Substitution series of a minibinder against RuvA

The target was the Holliday junction branch migration complex subunit RuvA from Polynucleobacter necessarius subsp. necessarius.

Target sequence: MIGRIQGTLVSVHPPRLLVDCQGISYEVDVPMSTLYQLPQAGQKITLLTHFQVREDAQQLFGFATETEREAFRQLIKISGVGSRTALAVLSGMSVNELAQAIALQEAGRLTQVPGIGKRTAERLCLELKGKLAPDLGVAGGKPQAIETSSEVLQALLALGYSEKEALLALKQIPADTSISDGIRMGLKYLSKA

Starting binder sequence: SRERDEKFNRLMEQGLEYFKENVRDERLRRELEAAYREFRKMPAEEGAEKFFMYFNILYAEAQ

Structure prediction before any mutation:
Amino acid sequence: MIGRIQGTLVSVHPPRLLVDCQGISYEVDVPMSTLYQLPQAGQKITLLTHFQVREDAQQLFGFATETEREAFRQLIKISGVGSRTALAVLSGMSVNELAQAIALQEAGRLTQVPGIGKRTAERLCLELKGKLAPDLGVAGGKPQAIETSSEVLQALLALGYSEKEALLALKQIPADTSISDGIRMGLKYLSKA
Amino acid sequence: SRERDEKFNRLMEQGLEYFKENVRDERLRRELEAAYREFRKMPAEEGAEKFFMYFNILYAEAQ
Repeated sequence: MIGRIQGTLVSVHPPRLLVDCQGISYEVDVPMSTLYQLPQAGQKITLLTHFQVREDAQQLFGFATETEREAFRQLIKISGVGSRTALAVLSGMSVNELAQAIALQEAGRLTQVPGIGKRTAERLCLELKGKLAPDLGVAGGKPQAIETSSEVLQALLALGYSEKEALLALKQIPADTSISDGIRMGLKYLSKA
Repeated sequence: SRERDEKFNRLMEQGLEYFKENVRDERLRRELEAAYREFRKMPAEEGAEKFFMYFNILYAEAQ
């Protein structure tokens, strides 16, 4: 319902903002990435928002960028991940860091967020695969190559290899390799170890 | 910069103050305050990121 607000930043009581829009002031909860970008109180701001409605509450969440809001919306779709847990994720890691962890299926990085156990972290990695494009640099920057690497990594982890072993195997696989060939090559590499 | 670091530290201080005013559970207040003390020893941006990560989880637990 409410997708964007523009107004005057009245006050900051982290992680909550008060934003006055033509005489109506909205309480907006934001991730750390948005908090540190805020101007001084009294200045104009624009926030992309997510309006959450429950039987006993209405809450407005705010974001500096569409990328942040999309990450939040994807996170809260995952069983075991509520809005506060999603804010915690986005406060403890950037969207780029989150996207990289998902693309590389690094569930261990996600378990460092309090309230995210191993089962939930693995679910996040599986269900968000291909939904957040990471910036892995020039060597791994193509979206298609990232998706292929994510699929291969996931397959190796499902077969019981450690994250370290699987990532080492991925480094041996050419960027243009199909998912099936990547899995085959990864298994061949790991069988020699 | 120095100004940016001071902003991160101020945000953590304000967040801790808000939590203590709005969360009645003394155990959760002590837990966040202990975490705050540890996170203030880190580079300011990193400390603030970890602080608000913990803030959101403890705040949800208090609800």

All structures and binding outcomes described here were computed, and none was measured experimentally.

In step 1, the binder substitution Y59->L made poorer binding likely, and the starting design remained the incumbent, the best design so far. Y59, in helix 3, had rested against target R84, which leucine hardly reached. A broad aromatic ring may suit an arginine side chain better than a shorter, branched group.

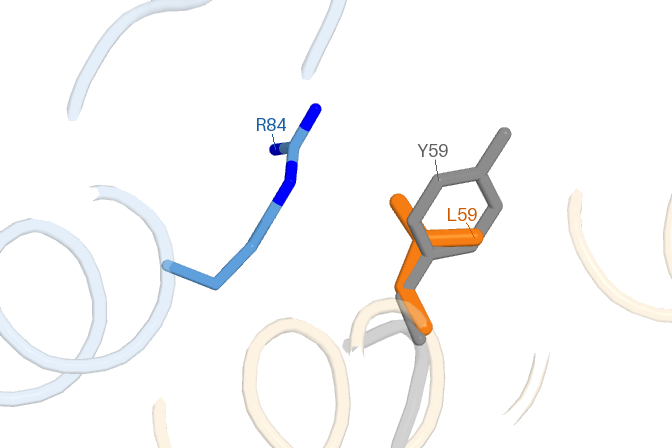
Y59->L beside target R84, with the old side chain in gray, the new one in orange and target residues in blue. In every panel, a dashed line is a polar contact in that particular model; only those that persist from model to model count as bonds in the text.

Step 2 checked F52->M with M53->W in silico, and the pair looked like a large downgrade. In helix 3, F52 had lain against target P14, M32 and L35, and M53 against target A88, G92, V113 and P114. The variant could not be placed reliably, so a poorer fit to these nonpolar patches is only an inference.

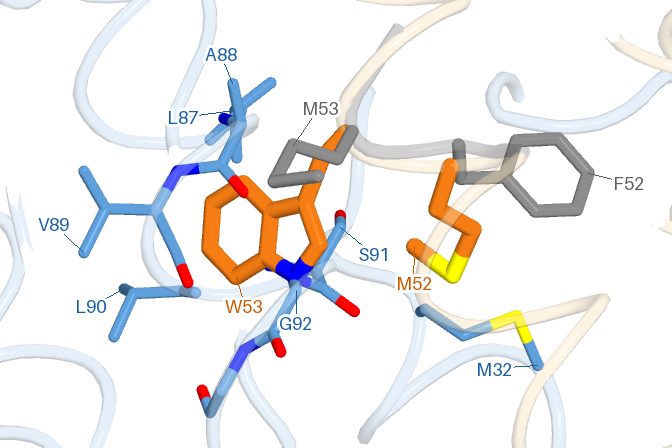
F52->M and M53->W laid onto the incumbent's pose, near target M32, A88 and G92.

In step 3, the binder bearing Q14->G and E49->T underperformed the incumbent in the predictions. Q14, in helix 1, had contacted target P14, while E49, in helix 3, had grazed target M32, S91 and G92. No dependable pose emerged. Glycine removes a side chain and both new residues tend to weaken helices, but the effects were not separated.

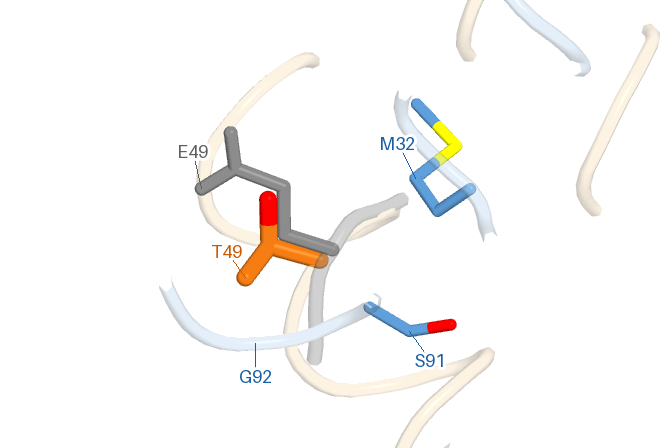
E49->T near target M32, S91 and G92.

With E49->R engineered into the binder in step 4, the target was predicted to find it a tighter partner. Arginine settled against target M32 and G92, which glutamate had only brushed. Its longer reach, its opposite charge or both may have been responsible. This variant became the incumbent.

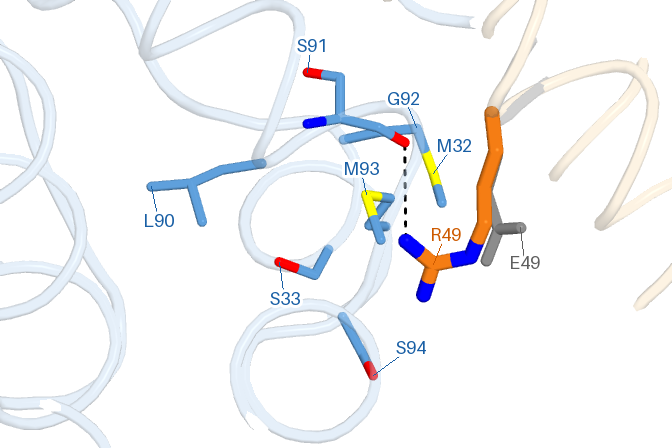
E49->R with target M32, S33 and L90 through S94.

In step 5, A48->M with R49->H in helix 3 strongly disfavored modelled binding. A48 had sat against target M32, and R49 against target M32 and G92. The variant's placement was too uncertain to assign contacts. Methionine may have crowded a space suited to alanine, or histidine may have lacked the reach and charge of arginine.

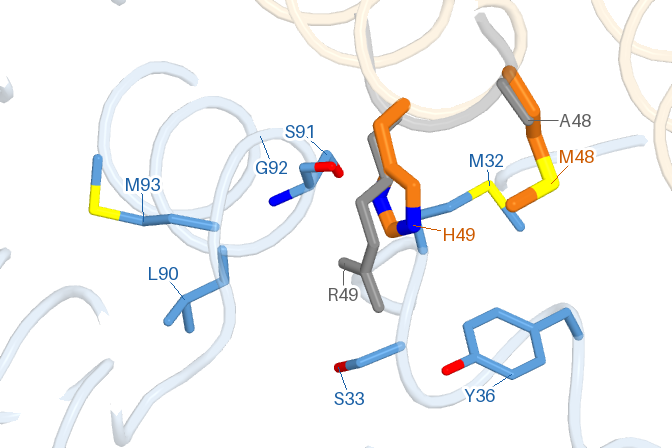
A48->M and R49->H near target M32, Y36 and G92.

When N56->Y and Y59->L were made in step 6, binding was expected to be poorer. N56, in helix 3, had formed a hydrogen bond to target R84. Tyrosine lost it but still met target L87 and A88, reached P15 and bonded to the V30 backbone. Binder L59 touched target P15 and R84, and binder Y18 and F55 gained target P14. The added contacts did not compensate, although Y59->L, already unfavorable alone, may have borne some of the cost.

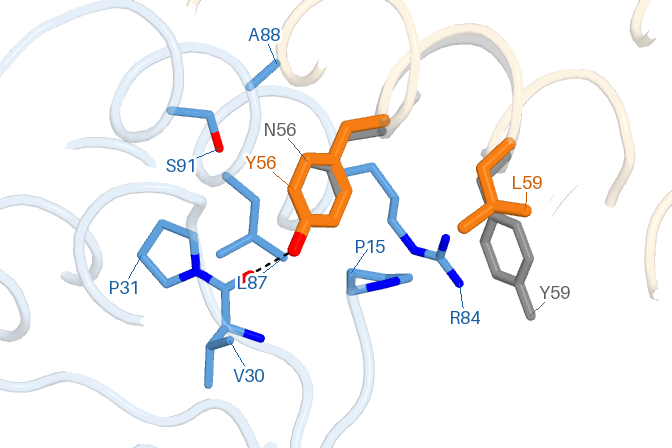
N56->Y and Y59->L with target P15, V30, R84, L87 and A88.

Evaluated computationally in step 7, Y18->F with F55->Y made little difference and was not kept. Position 18, in helix 1, still met target H13, and position 55, in helix 3, still met target P15, while binder L11 gained target M32. Neither ring contact appeared to depend on a hydroxyl group.

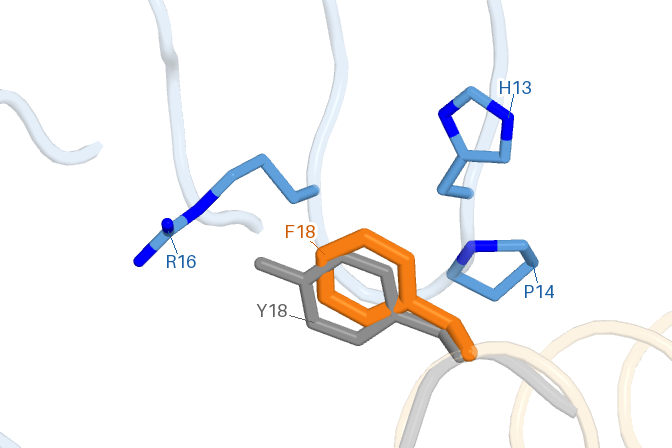
Y18->F beside target H13, P14 and R16.

The binder carrying N56->S in step 8 fell behind the incumbent in predicted binding. Serine kept contact with target A88 but lost L87 and the hydrogen bond to R84. Binder Y59 also left target R84, though binder L11 gained target M32. Serine was probably too short to provide asparagine's combination of polar bonding and packing.

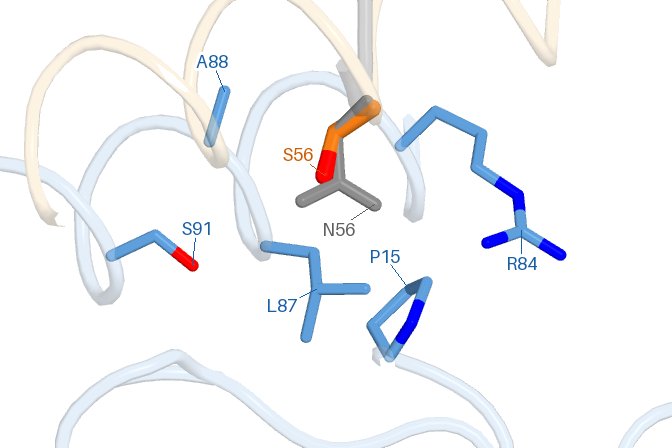
N56->S near target R84, L87 and A88.

Step 9 introduced L11->K and A60->L, giving a much looser predicted partner. L11, in helix 1, had leaned on target L35, and A60, in helix 3, on target R84. No trustworthy pose was obtained. Placing a charge against a hydrophobic side chain is a plausible cause.

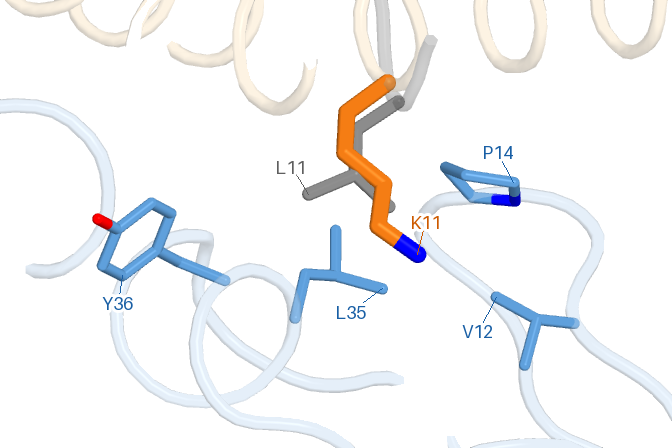
L11->K near target V12, P14, L35 and Y36.

In step 10, L11->A with A60->L disfavored computed binding. Alanine only skimmed target P14 and L35, L60 maintained contact with target R84, and binder I57 lost target T85. Because steps 9 and 10 shared L60, the milder loss here suggests that position 11 tolerated a small nonpolar residue better than lysine.

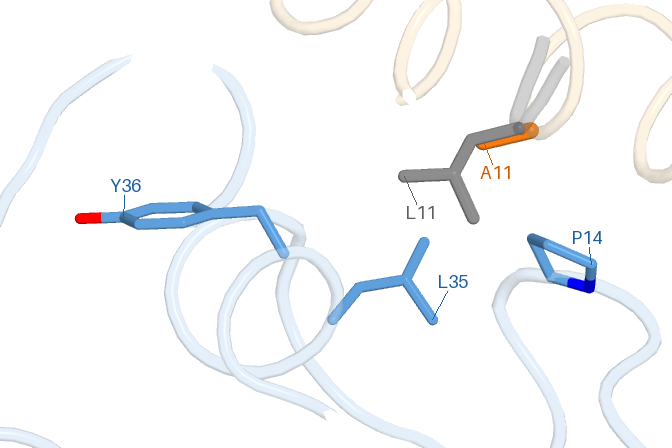
L11->A beside target P14, L35 and Y36.

With M53->T made in step 11, binding was likely to be weaker. Threonine formed hydrogen bonds to the backbone of target A88 and G92 and still met A88, V113 and P114. Binder L11 gained target M32, whereas binder I57 lost target T85. This patch seemed to prefer a long, flexible nonpolar side chain to additional hydrogen bonds.

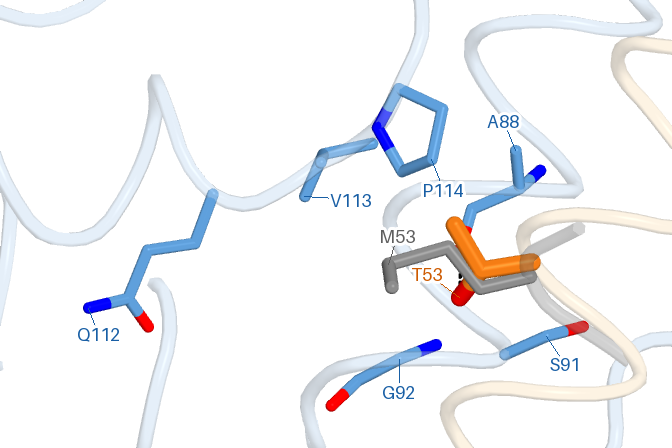
M53->T with target A88, G92, V113 and P114.

Step 12 tested A35->L with A60->G in silico, and the pair looked like an upgrade. Binder position 35, in helix 2, had no persistent target contact before or after, and glycine nearly gave up the contact with target R84. The contacts therefore did not explain the gain, though an effect on the binder's own fold is possible. Both substitutions were carried forward.

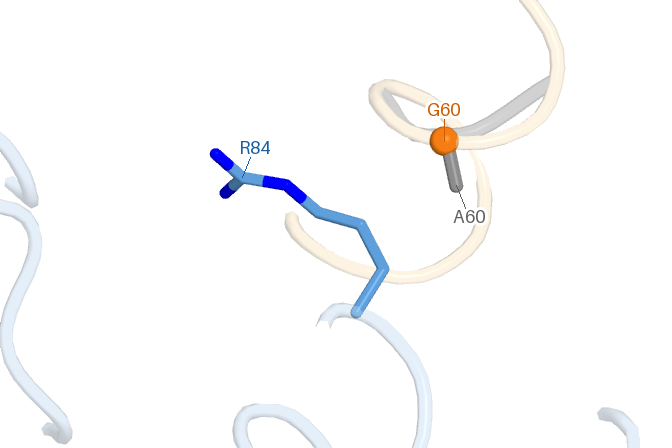
A60->G beside target R84.

In step 13, the binder bearing F8->Y and Y18->W was predicted to perform like the incumbent, which was retained. In helix 1, Y8 lay against target M32 and Y36 as F8 had, and W18 met only target H13. Binder R49 lost target G92, and binder F52 lost a contact it had in the incumbent with target P15. Neither larger side chain found a new partner.

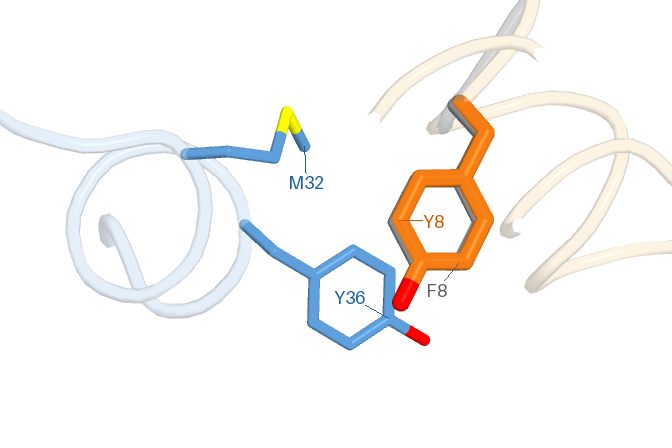
F8->Y beside target M32 and Y36.

Building in F55->I and G60->W in step 14 left predicted affinity about the same, and neither was adopted. I55 kept target P15, and W60 rested on target R84. Binder Y59 shifted from target R84 to P15, while binder F52 and I57 lost target P15 and T85, respectively. The gains and losses may have cancelled.

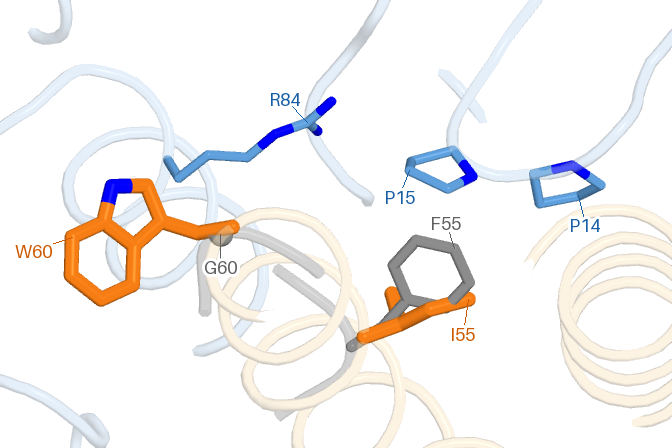
F55->I and G60->W with target P14, P15 and R84.

In step 15, Y18->W with F55->L favored modelled binding, and both entered the incumbent. Whereas Y18 had met only target H13, W18 spread across H13, P14, P15 and R16. L55 kept target P15, although binder F52 lost it. Tryptophan had not spread this way alongside F55 in step 13, so the smaller leucine may have made room for it. Neither substitution was tested alone.

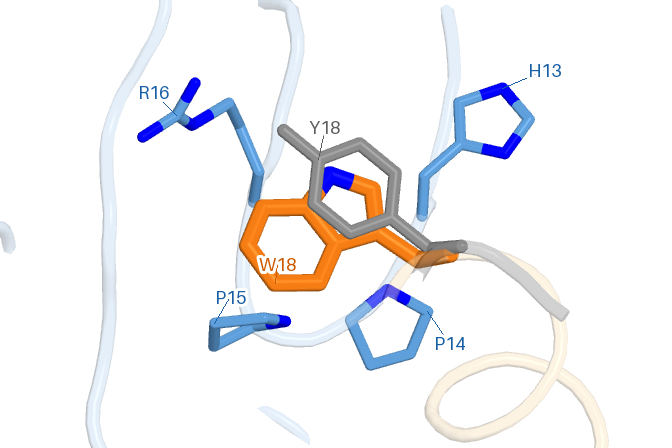
Y18->W with target H13, P14, P15 and R16.

When L11->V and R49->W were made in step 16, binding was expected to be far poorer. In the current incumbent, R49 touched target G92 and formed a salt bridge with target E97. Tryptophan lost that bridge while covering target M32, S33, Y36 and S91 through S94, and V11 scarcely reached target L35. Binder N56 gained a hydrogen bond to target S91, but binder R4 and I57 lost target Y36 and T85, respectively. The missing charge pair, the shorter side chain at position 11 or both may have outweighed the wider coverage.

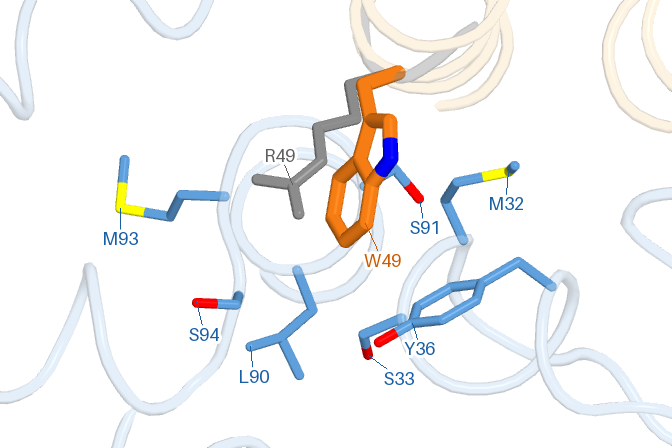
R49->W near target M32, S33, Y36, S91, M93 and S94.

The best design overall came from step 15 and carried Y18->W, A35->L, E49->R, F55->L and A60->G. Its predicted binding was far better than that of the starting design, and its interface was modelled with confidence.

Final binder sequence: SRERDEKFNRLMEQGLEWFKENVRDERLRRELEALYREFRKMPAEEGARKFFMYLNILYGEAQ

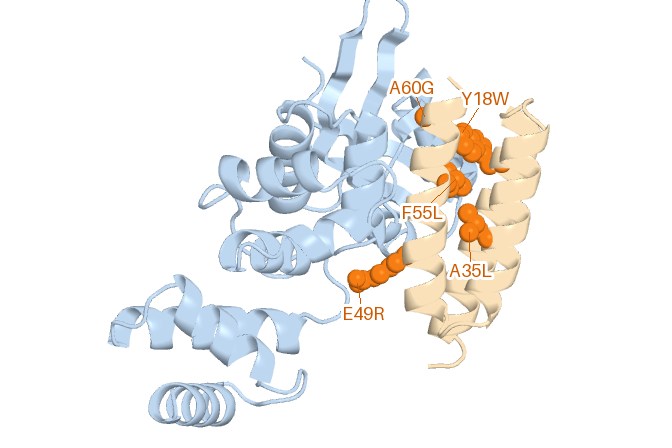
The final complex, with the target in pale blue, the binder in pale orange and side chains that differ from the start as orange spheres.

Taken together, the predictions favored a largely nonpolar interface carried by binder helices 1 and 3. At its center were leucine at position 11 against target L35, an aromatic ring at 52 against target P14, M32 and L35, and methionine at 53 against target A88, G92, V113 and P114. An aromatic residue at 8 covered target M32 and Y36, and tryptophan at 18, paired with leucine at 55, covered target H13 through R16. Binder R4 and K7, hydrogen bonded to target Y36, and binder Y54 and I57, against target P114, were never varied.

Around this center, the predictions favored arginine at 49, within reach of target E97, and asparagine at 56 and tyrosine at 59, both at target R84. Position 60 appeared more permissive, and glycine there was favored together with leucine at binder position 35. They argued against shortening the side chains at 53, 56 or 59 and, from paired substitutions only, against a charged or smaller residue at 11 or the loss of arginine at 49. Additional contacts or hydrogen bonds did not by themselves improve predicted binding.